# Reading a nanobody interface, substitution by substitution

The starting design is a 120-residue nanobody that sits with all three CDR loops against a largely helical face of its target, a bacterial Rrf2 family transcriptional regulator. All structures and binding changes here are computed predictions, not measurements.

Target: MAQITPKKNQYALRAVFELAKHQGRGPTKICHIADAQAIPARFLEVILSKLKHSGLIDSKRGFTGGYFLTRSPDQITVGDIMSFMQGPTLTAGCAACLSKVNCPSGRRGCAFSSMWNRVNRAIFKVYDETTIQDLLENDRQLQGKRRQSATRASQTKQGHRL

Starting design: DVQLVESGGGLVQAGGSLRLSCAASGFDFEFYPMYWGRQAPGKGREWVSGIRSFTGRTAYASSVKGRFTISRDNAKNTLYLQMNNLKPEDTALYYCARGRVFLPENIDYWGQGTQVTVSS

This is the structural model for those sequences.
Amino acid sequence: MAQITPKKNQYALRAVFELAKHQGRGPTKICHIADAQAIPARFLEVILSKLKHSGLIDSKRGFTGGYFLTRSPDQITVGDIMSFMQGPTLTAGCAACLSKVNCPSGRRGCAFSSMWNRVNRAIFKVYDETTIQDLLENDRQLQGKRRQSATRASQTKQGHRL
Amino acid sequence: DVQLVESGGGLVQAGGSLRLSCAASGFDFEFYPMYWGRQAPGKGREWVSGIRSFTGRTAYASSVKGRFTISRDNAKNTLYLQMNNLKPEDTALYYCARGRVFLPENIDYWGQGTQVTVSS
């Protein structure tokens, strides 16, 4: 749903993930991030500027410059990124309540609010539990599985003569 | 309006303990990372400890690690700091604080503070 994971938040997560891949190898150029993560370059410029204000990333000027993480990927959660990019409205919820238009309750007496609070607690628990390092490890495991599946598929195809 | 009201400060002998509380209101407490900071006389404000919203994961300044324990009760909208084995250098005005992300650079609201004085 677009309200839970807006495009700008997804691009911010991809950008931080790409920077984490290069941790310890110097700054990363914006054009590399854009290309590697399929992010429109103008969007990425705005997103990186916002992330710099968070203190999660910084930049270095010059020919060897670019962007880098200010701390280890295991000290950054998906929740840090989502919370910063989304602002104070970090909620899944009724469109009327979120937009403050056409809400039949008109105030804090909404019958659905307890349910929405539980949904949001579950979402932010997952975000806060997931580090950027966890995403890096998952990516490495998927690449290993892809290579193993390709090997098994080749072995099965060679054995299938009849 | 956002309000952070600290309490539990006082005078204590070196080696003693205190428990600070911070009553939070005016925002959805359970979604925000929370912090304790302090300011000793004649010094700048320093970060002491922080706690994440849902996982409850904590971080501490090296000077207090092992002696102080941050905790939160989301049902009561209350943040706590258990301070054990207090030293004279812990004497400071202690502040409750709210952040947007779990980074000390992103604190957006500070309370009024509660005084802790540790005598030798």

Numbering is sequential along each chain, not by an antibody scheme. CDR1 lies against the target's N120, R121 and F124. CDR2 gathers around target D128, while CDR3 reaches target S54, L56, R71, D80 and F84. Each round alters the parent sequence, meaning the best design so far.

## Round 1: E105N

What happens to binding when the binder carries E105N?

Result: Predicted binding deteriorates, so the parent sequence stays. Binder E105 forms a salt bridge with target R71, which neutral asparagine cannot reproduce. That may explain the loss, but the variant cannot be placed reliably.

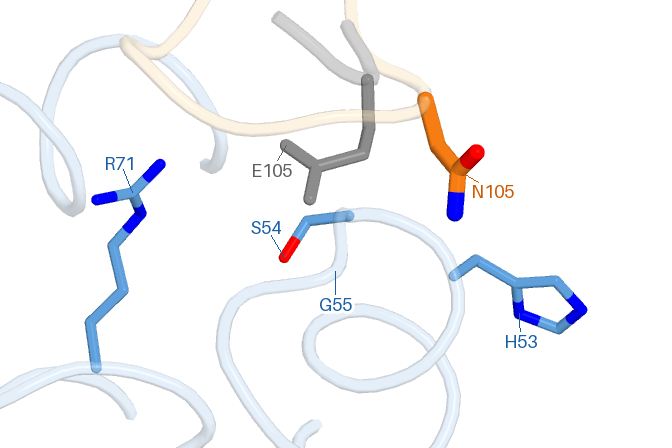
E105N near target H53, S54, G55 and R71, with the old side chain gray, the new one orange and target residues blue. Throughout, dashed lines are the polar contacts of just the one model drawn; the text follows the consensus of the predictions, so the two can differ.

## Round 2: E30D and T55E

Would swapping the parent sequence for the E30D/T55E variant improve our hit?

Result: No, a predicted setback, and neither is kept. In the parent sequence, E30 pairs with target R121 and T55 hydrogen-bonds to target D128. The variant's placement is uncertain, but aspartate has less reach, and target D128 and E129 could repel glutamate.

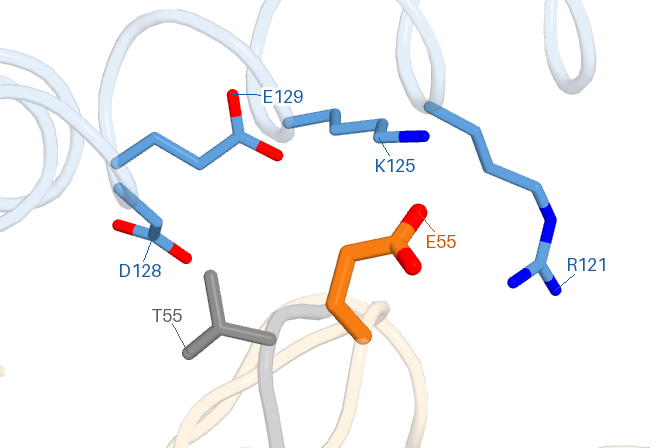
T55E beside target K125, D128 and E129.

## Round 3: R52S and V101N

Is this binder improved by R52S with V101N?

Result: It appears not; predicted binding worsens sharply, and both are dropped. Binder R52 bridges target D80 and D128, while binder V101 rests against target D80 and F84. No dependable complex emerges, so the lost charge, the lost hydrophobic surface or both could be responsible.

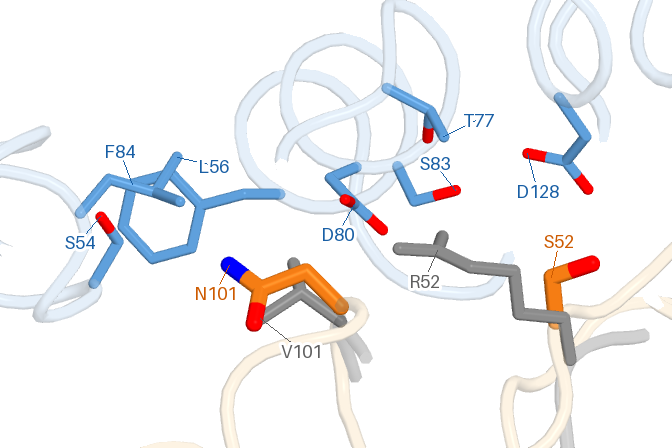
R52S and V101N with target T77, D80, F84 and D128.

## Round 4: T55S

For the T55S variant, in which direction does binding move, if any?

Result: Upward: predicted binding improves, and S55 enters the parent sequence. Serine keeps both the backbone and side-chain hydrogen bonds to target D128 while shedding threonine's packing against target D128 and E129. Removing the methyl group may let the hydroxyl settle more comfortably.

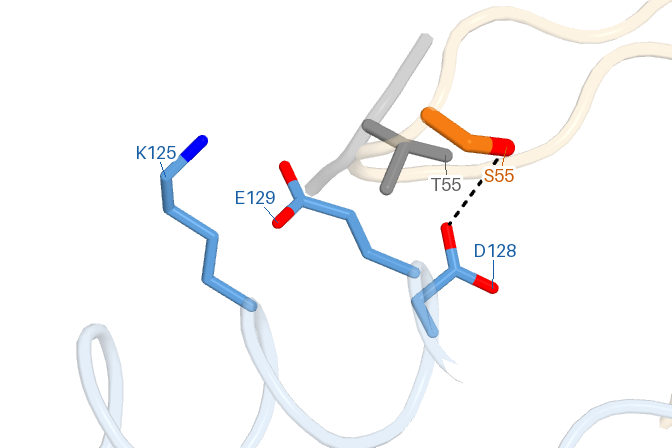
T55S beside target K125, D128 and E129.

## Round 5: E30D and S55K

How do E30D and S55K affect recognition of the target?

Result: Predicted recognition suffers greatly, and the parent sequence stands. The substitutions alter the binder's partners for target R121 and D128, and no trustworthy arrangement is found. Lysine might seem suited to an acidic patch, but it is long and lacks serine's hydroxyl. Its effect cannot be separated from that of E30D.

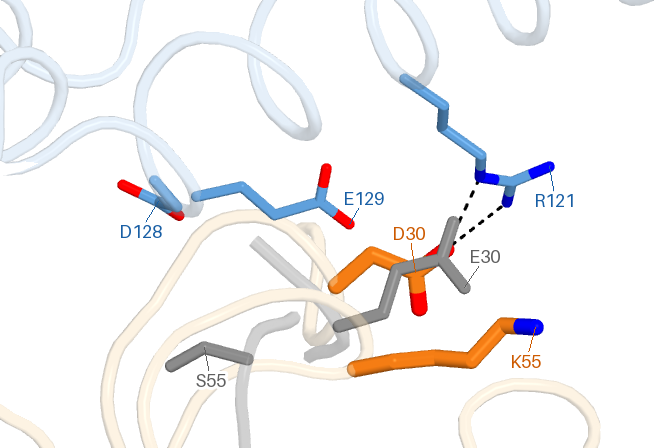
E30D and S55K with target R121, D128 and E129.

## Round 6: F54Q and S55Y

Do F54Q and S55Y make this a better binder?

Result: No, a far worse one by prediction, so both are discarded. Binder F54 lies against target F124, K125 and D128. With the variant's position unresolved, one can only infer that glutamine sacrifices aromatic packing or that tyrosine overfills serine's site.

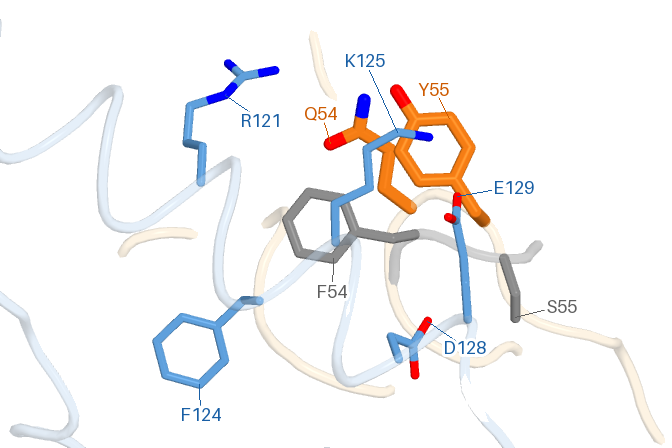
F54Q and S55Y, laid onto the earlier design's pose, near target F124, K125, D128 and E129.

## Round 7: P33N and S53P

What happens to binding when the binder carries P33N and S53P?

Result: Predicted binding improves, and both carry forward. Binder position 33 goes from no lasting contact to grazing target D80, and P53 presses against target D128, which serine only brushed. Binder R52, R100 and V101 gain packing against target T77, S83 and L56, respectively. Proline may stiffen CDR2 in a useful shape, though neither substitution is tested alone.

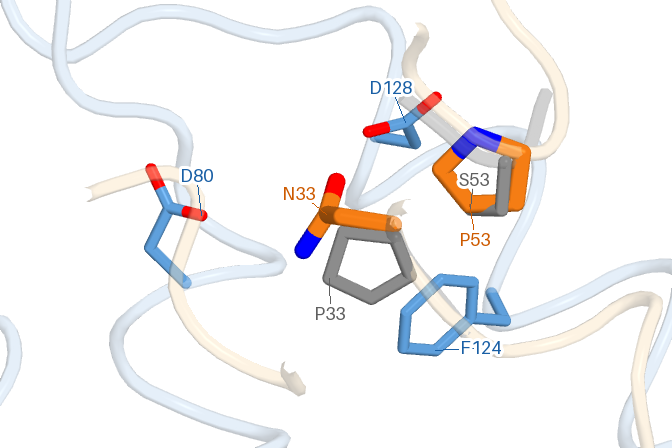
P33N and S53P with target D80, F124 and D128.

## Round 8: S55I

Would swapping the parent sequence for the S55I variant improve our hit?

Result: No, a predicted setback, so S55 stays. Isoleucine retains the backbone hydrogen bond to target D128 and touches target E129, but has no hydroxyl for the side-chain bond. Binder P53 and F54 each lose a contact with target D128, suggesting that the bulkier residue disturbs the loop.

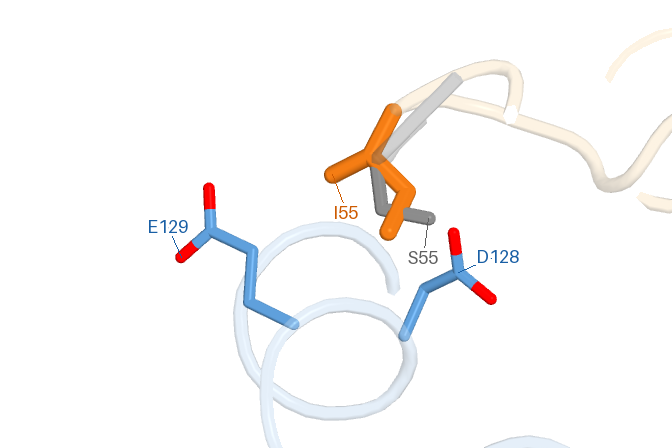
S55I beside target D128 and E129.

## Round 9: R52K and F102Y

Is this binder improved by R52K with F102Y?

Result: It appears not; modelled binding worsens greatly, and neither is retained. Lysine keeps the salt bridge to target D80 but loses the one to D128, along with hydrogen bonds to target Q75 and T77. Binder position 102 also loses its backbone bond to target D80. Arginine's broad guanidinium group probably serves more partners than lysine can, although tyrosine may share the blame.

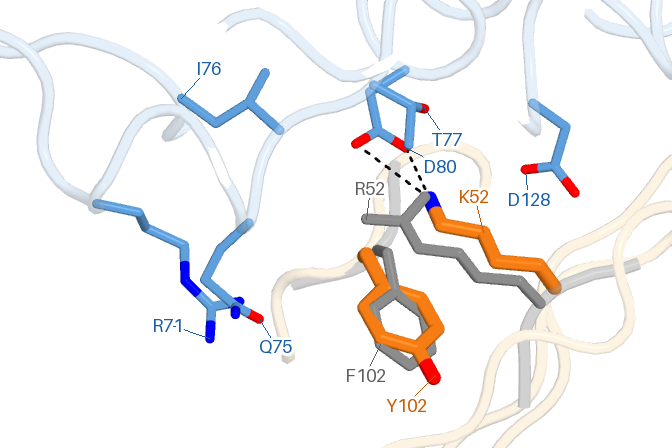
R52K and F102Y with target R71, Q75, T77, D80 and D128.

## Round 10: L103T and N106Q

For the L103T/N106Q variant, in which direction does binding move, if any?

Result: Upward: computed binding improves, and both join the parent sequence. Threonine gives up leucine's contacts with target G55 and R71, keeps L56 and hydrogen-bonds to the target's S54 backbone. At binder position 106, the longer glutamine bonds to the backbone of target H53 instead of S54, and leans on target S54 and F84. Together they seem to suit the target's accessible backbone here.

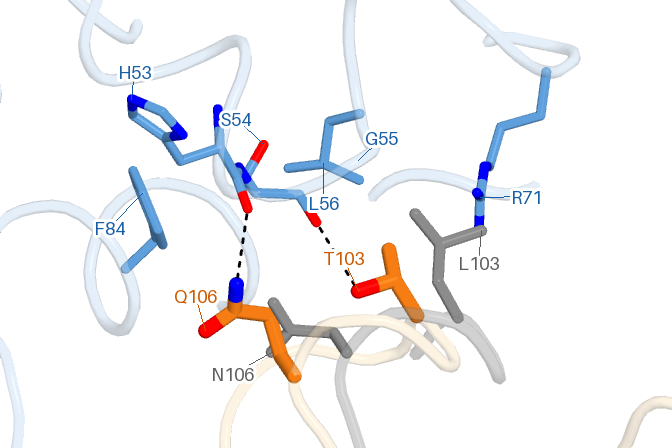
L103T and N106Q with target H53, S54, L56 and F84.

## Round 11: R100Y and V101F

How do R100Y and V101F affect recognition of the target?

Result: Predicted recognition suffers badly, and both are rejected. Tyrosine reaches target P88, whereas arginine only skimmed S83 and F124. Phenylalanine keeps valine's partners except target S83. Binder F102 and T103 lose their hydrogen bonds to target D80 and S54, respectively, so the added rings may push CDR3 out of position.

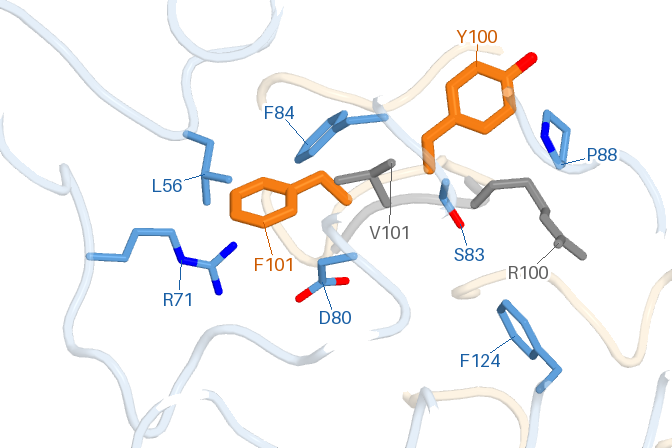
R100Y and V101F with target L56, D80, S83, F84 and P88.

## Round 12: T103Q

Does T103Q make this a better binder?

Result: No, predicted binding is about the same, and T103 remains. Glutamine trades threonine's contacts with target S54 and L56 for packing against target G55, while binder R52 comes near the similarly charged target R71. Threonine's hydrogen bond therefore seems dispensable.

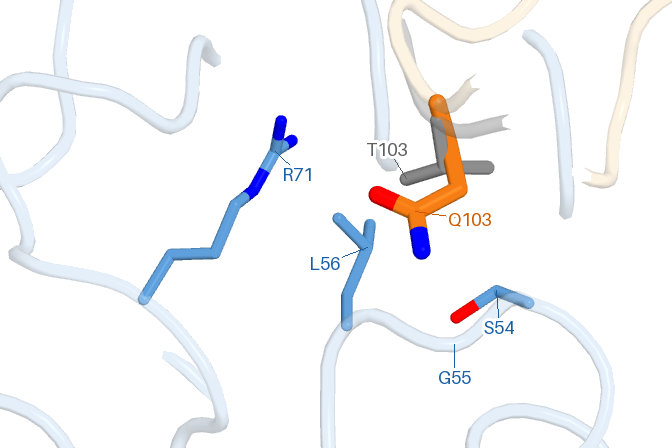
T103Q near target S54, G55, L56 and R71.

## Round 13: P53K and E105L

What happens to binding when the binder carries P53K and E105L?

Result: Predicted binding deteriorates steeply, leaving the parent sequence unchanged. Lysine gains a salt bridge to target D128 and a hydrogen bond to target S83, but binder R52 loses its own bridge to D128. Binder position 105 by now makes only glancing contact with either side chain. Competition with R52 is thus a plausible, unisolated cause.

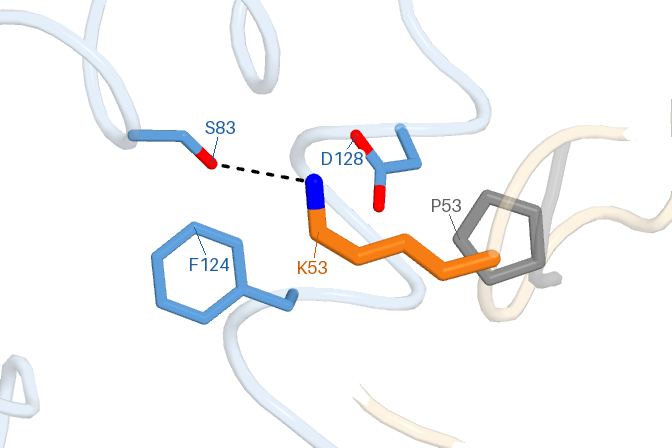
P53K with target S83, F124 and D128.

## Round 14: F31M and S55W

Would swapping the parent sequence for the F31M/S55W variant improve our hit?

Result: No, a large predicted setback, and neither is adopted. Methionine keeps phenylalanine's contacts with target R121 and F124 but loses N120. Tryptophan bonds to target E129 instead of D128, and binder R52, P53 and F54 each lose a contact with D128. Loosening that cluster probably contributes.

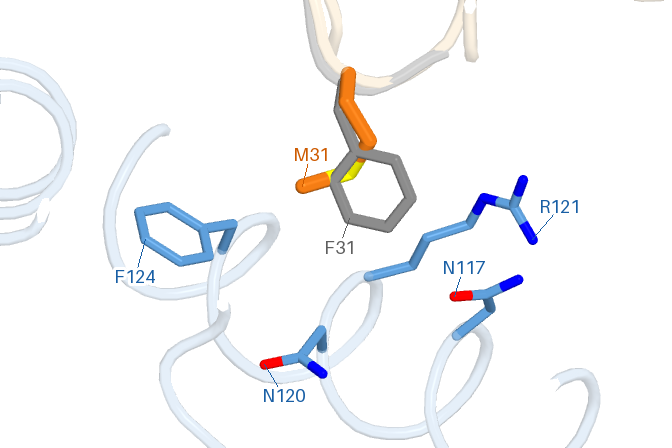
F31M near target N117, N120, R121 and F124.

## Round 15: S55V

Is this binder improved by S55V?

Result: It appears not; predicted binding worsens greatly, and serine stays. Valine keeps the backbone hydrogen bond to target D128 but loses the side-chain bond and packing there. The missing hydroxyl and added branch probably matter, though the contacts do not explain why valine costs more than isoleucine did in an earlier parent sequence.

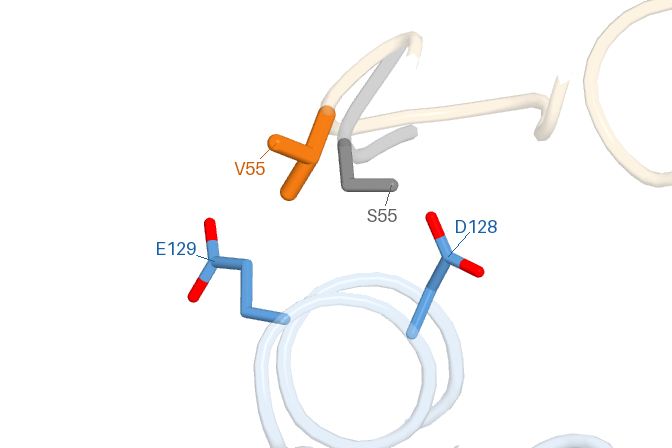
S55V beside target D128 and E129.

## The resulting design

The best design comes from round 10 and carries P33N, S53P, T55S, L103T and N106Q. It is predicted to bind far better than the starting design, with a confidently modelled interface.

Final sequence: DVQLVESGGGLVQAGGSLRLSCAASGFDFEFYNMYWGRQAPGKGREWVSGIRPFSGRTAYASSVKGRFTISRDNAKNTLYLQMNNLKPEDTALYYCARGRVFTPEQIDYWGQGTQVTVSS

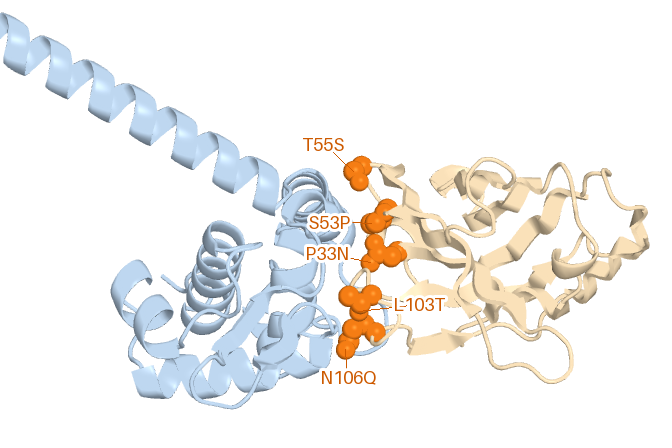
The whole final complex, with the target pale blue, the binder pale orange and side chains that differ from the start as orange spheres.

## What this target wants

The predictions favor a binder organized around the target's D80 and D128. Arginine at binder position 52 spans both. Position 55 does best with serine, whose small, unbranched side chain offers D128 a hydroxyl. Proline at binder position 53 is favored in company with N33.

Binder F31 and F54 supply aromatic packing around target F124, and binder E30 pairs with target R121, though none is varied alone. In CDR3, the predictions favor compact, hydrophobic V101, the backbone hydrogen bonds of F102, and the polar pair T103 and Q106, with glutamine also tolerated at 103.

They disfavor branched hydrophobic residues at binder position 55. On the less direct evidence of paired substitutions, they also disfavor charged or aromatic residues there, replacing R52, placing a competing positive charge beside it, and putting rings at both 100 and 101.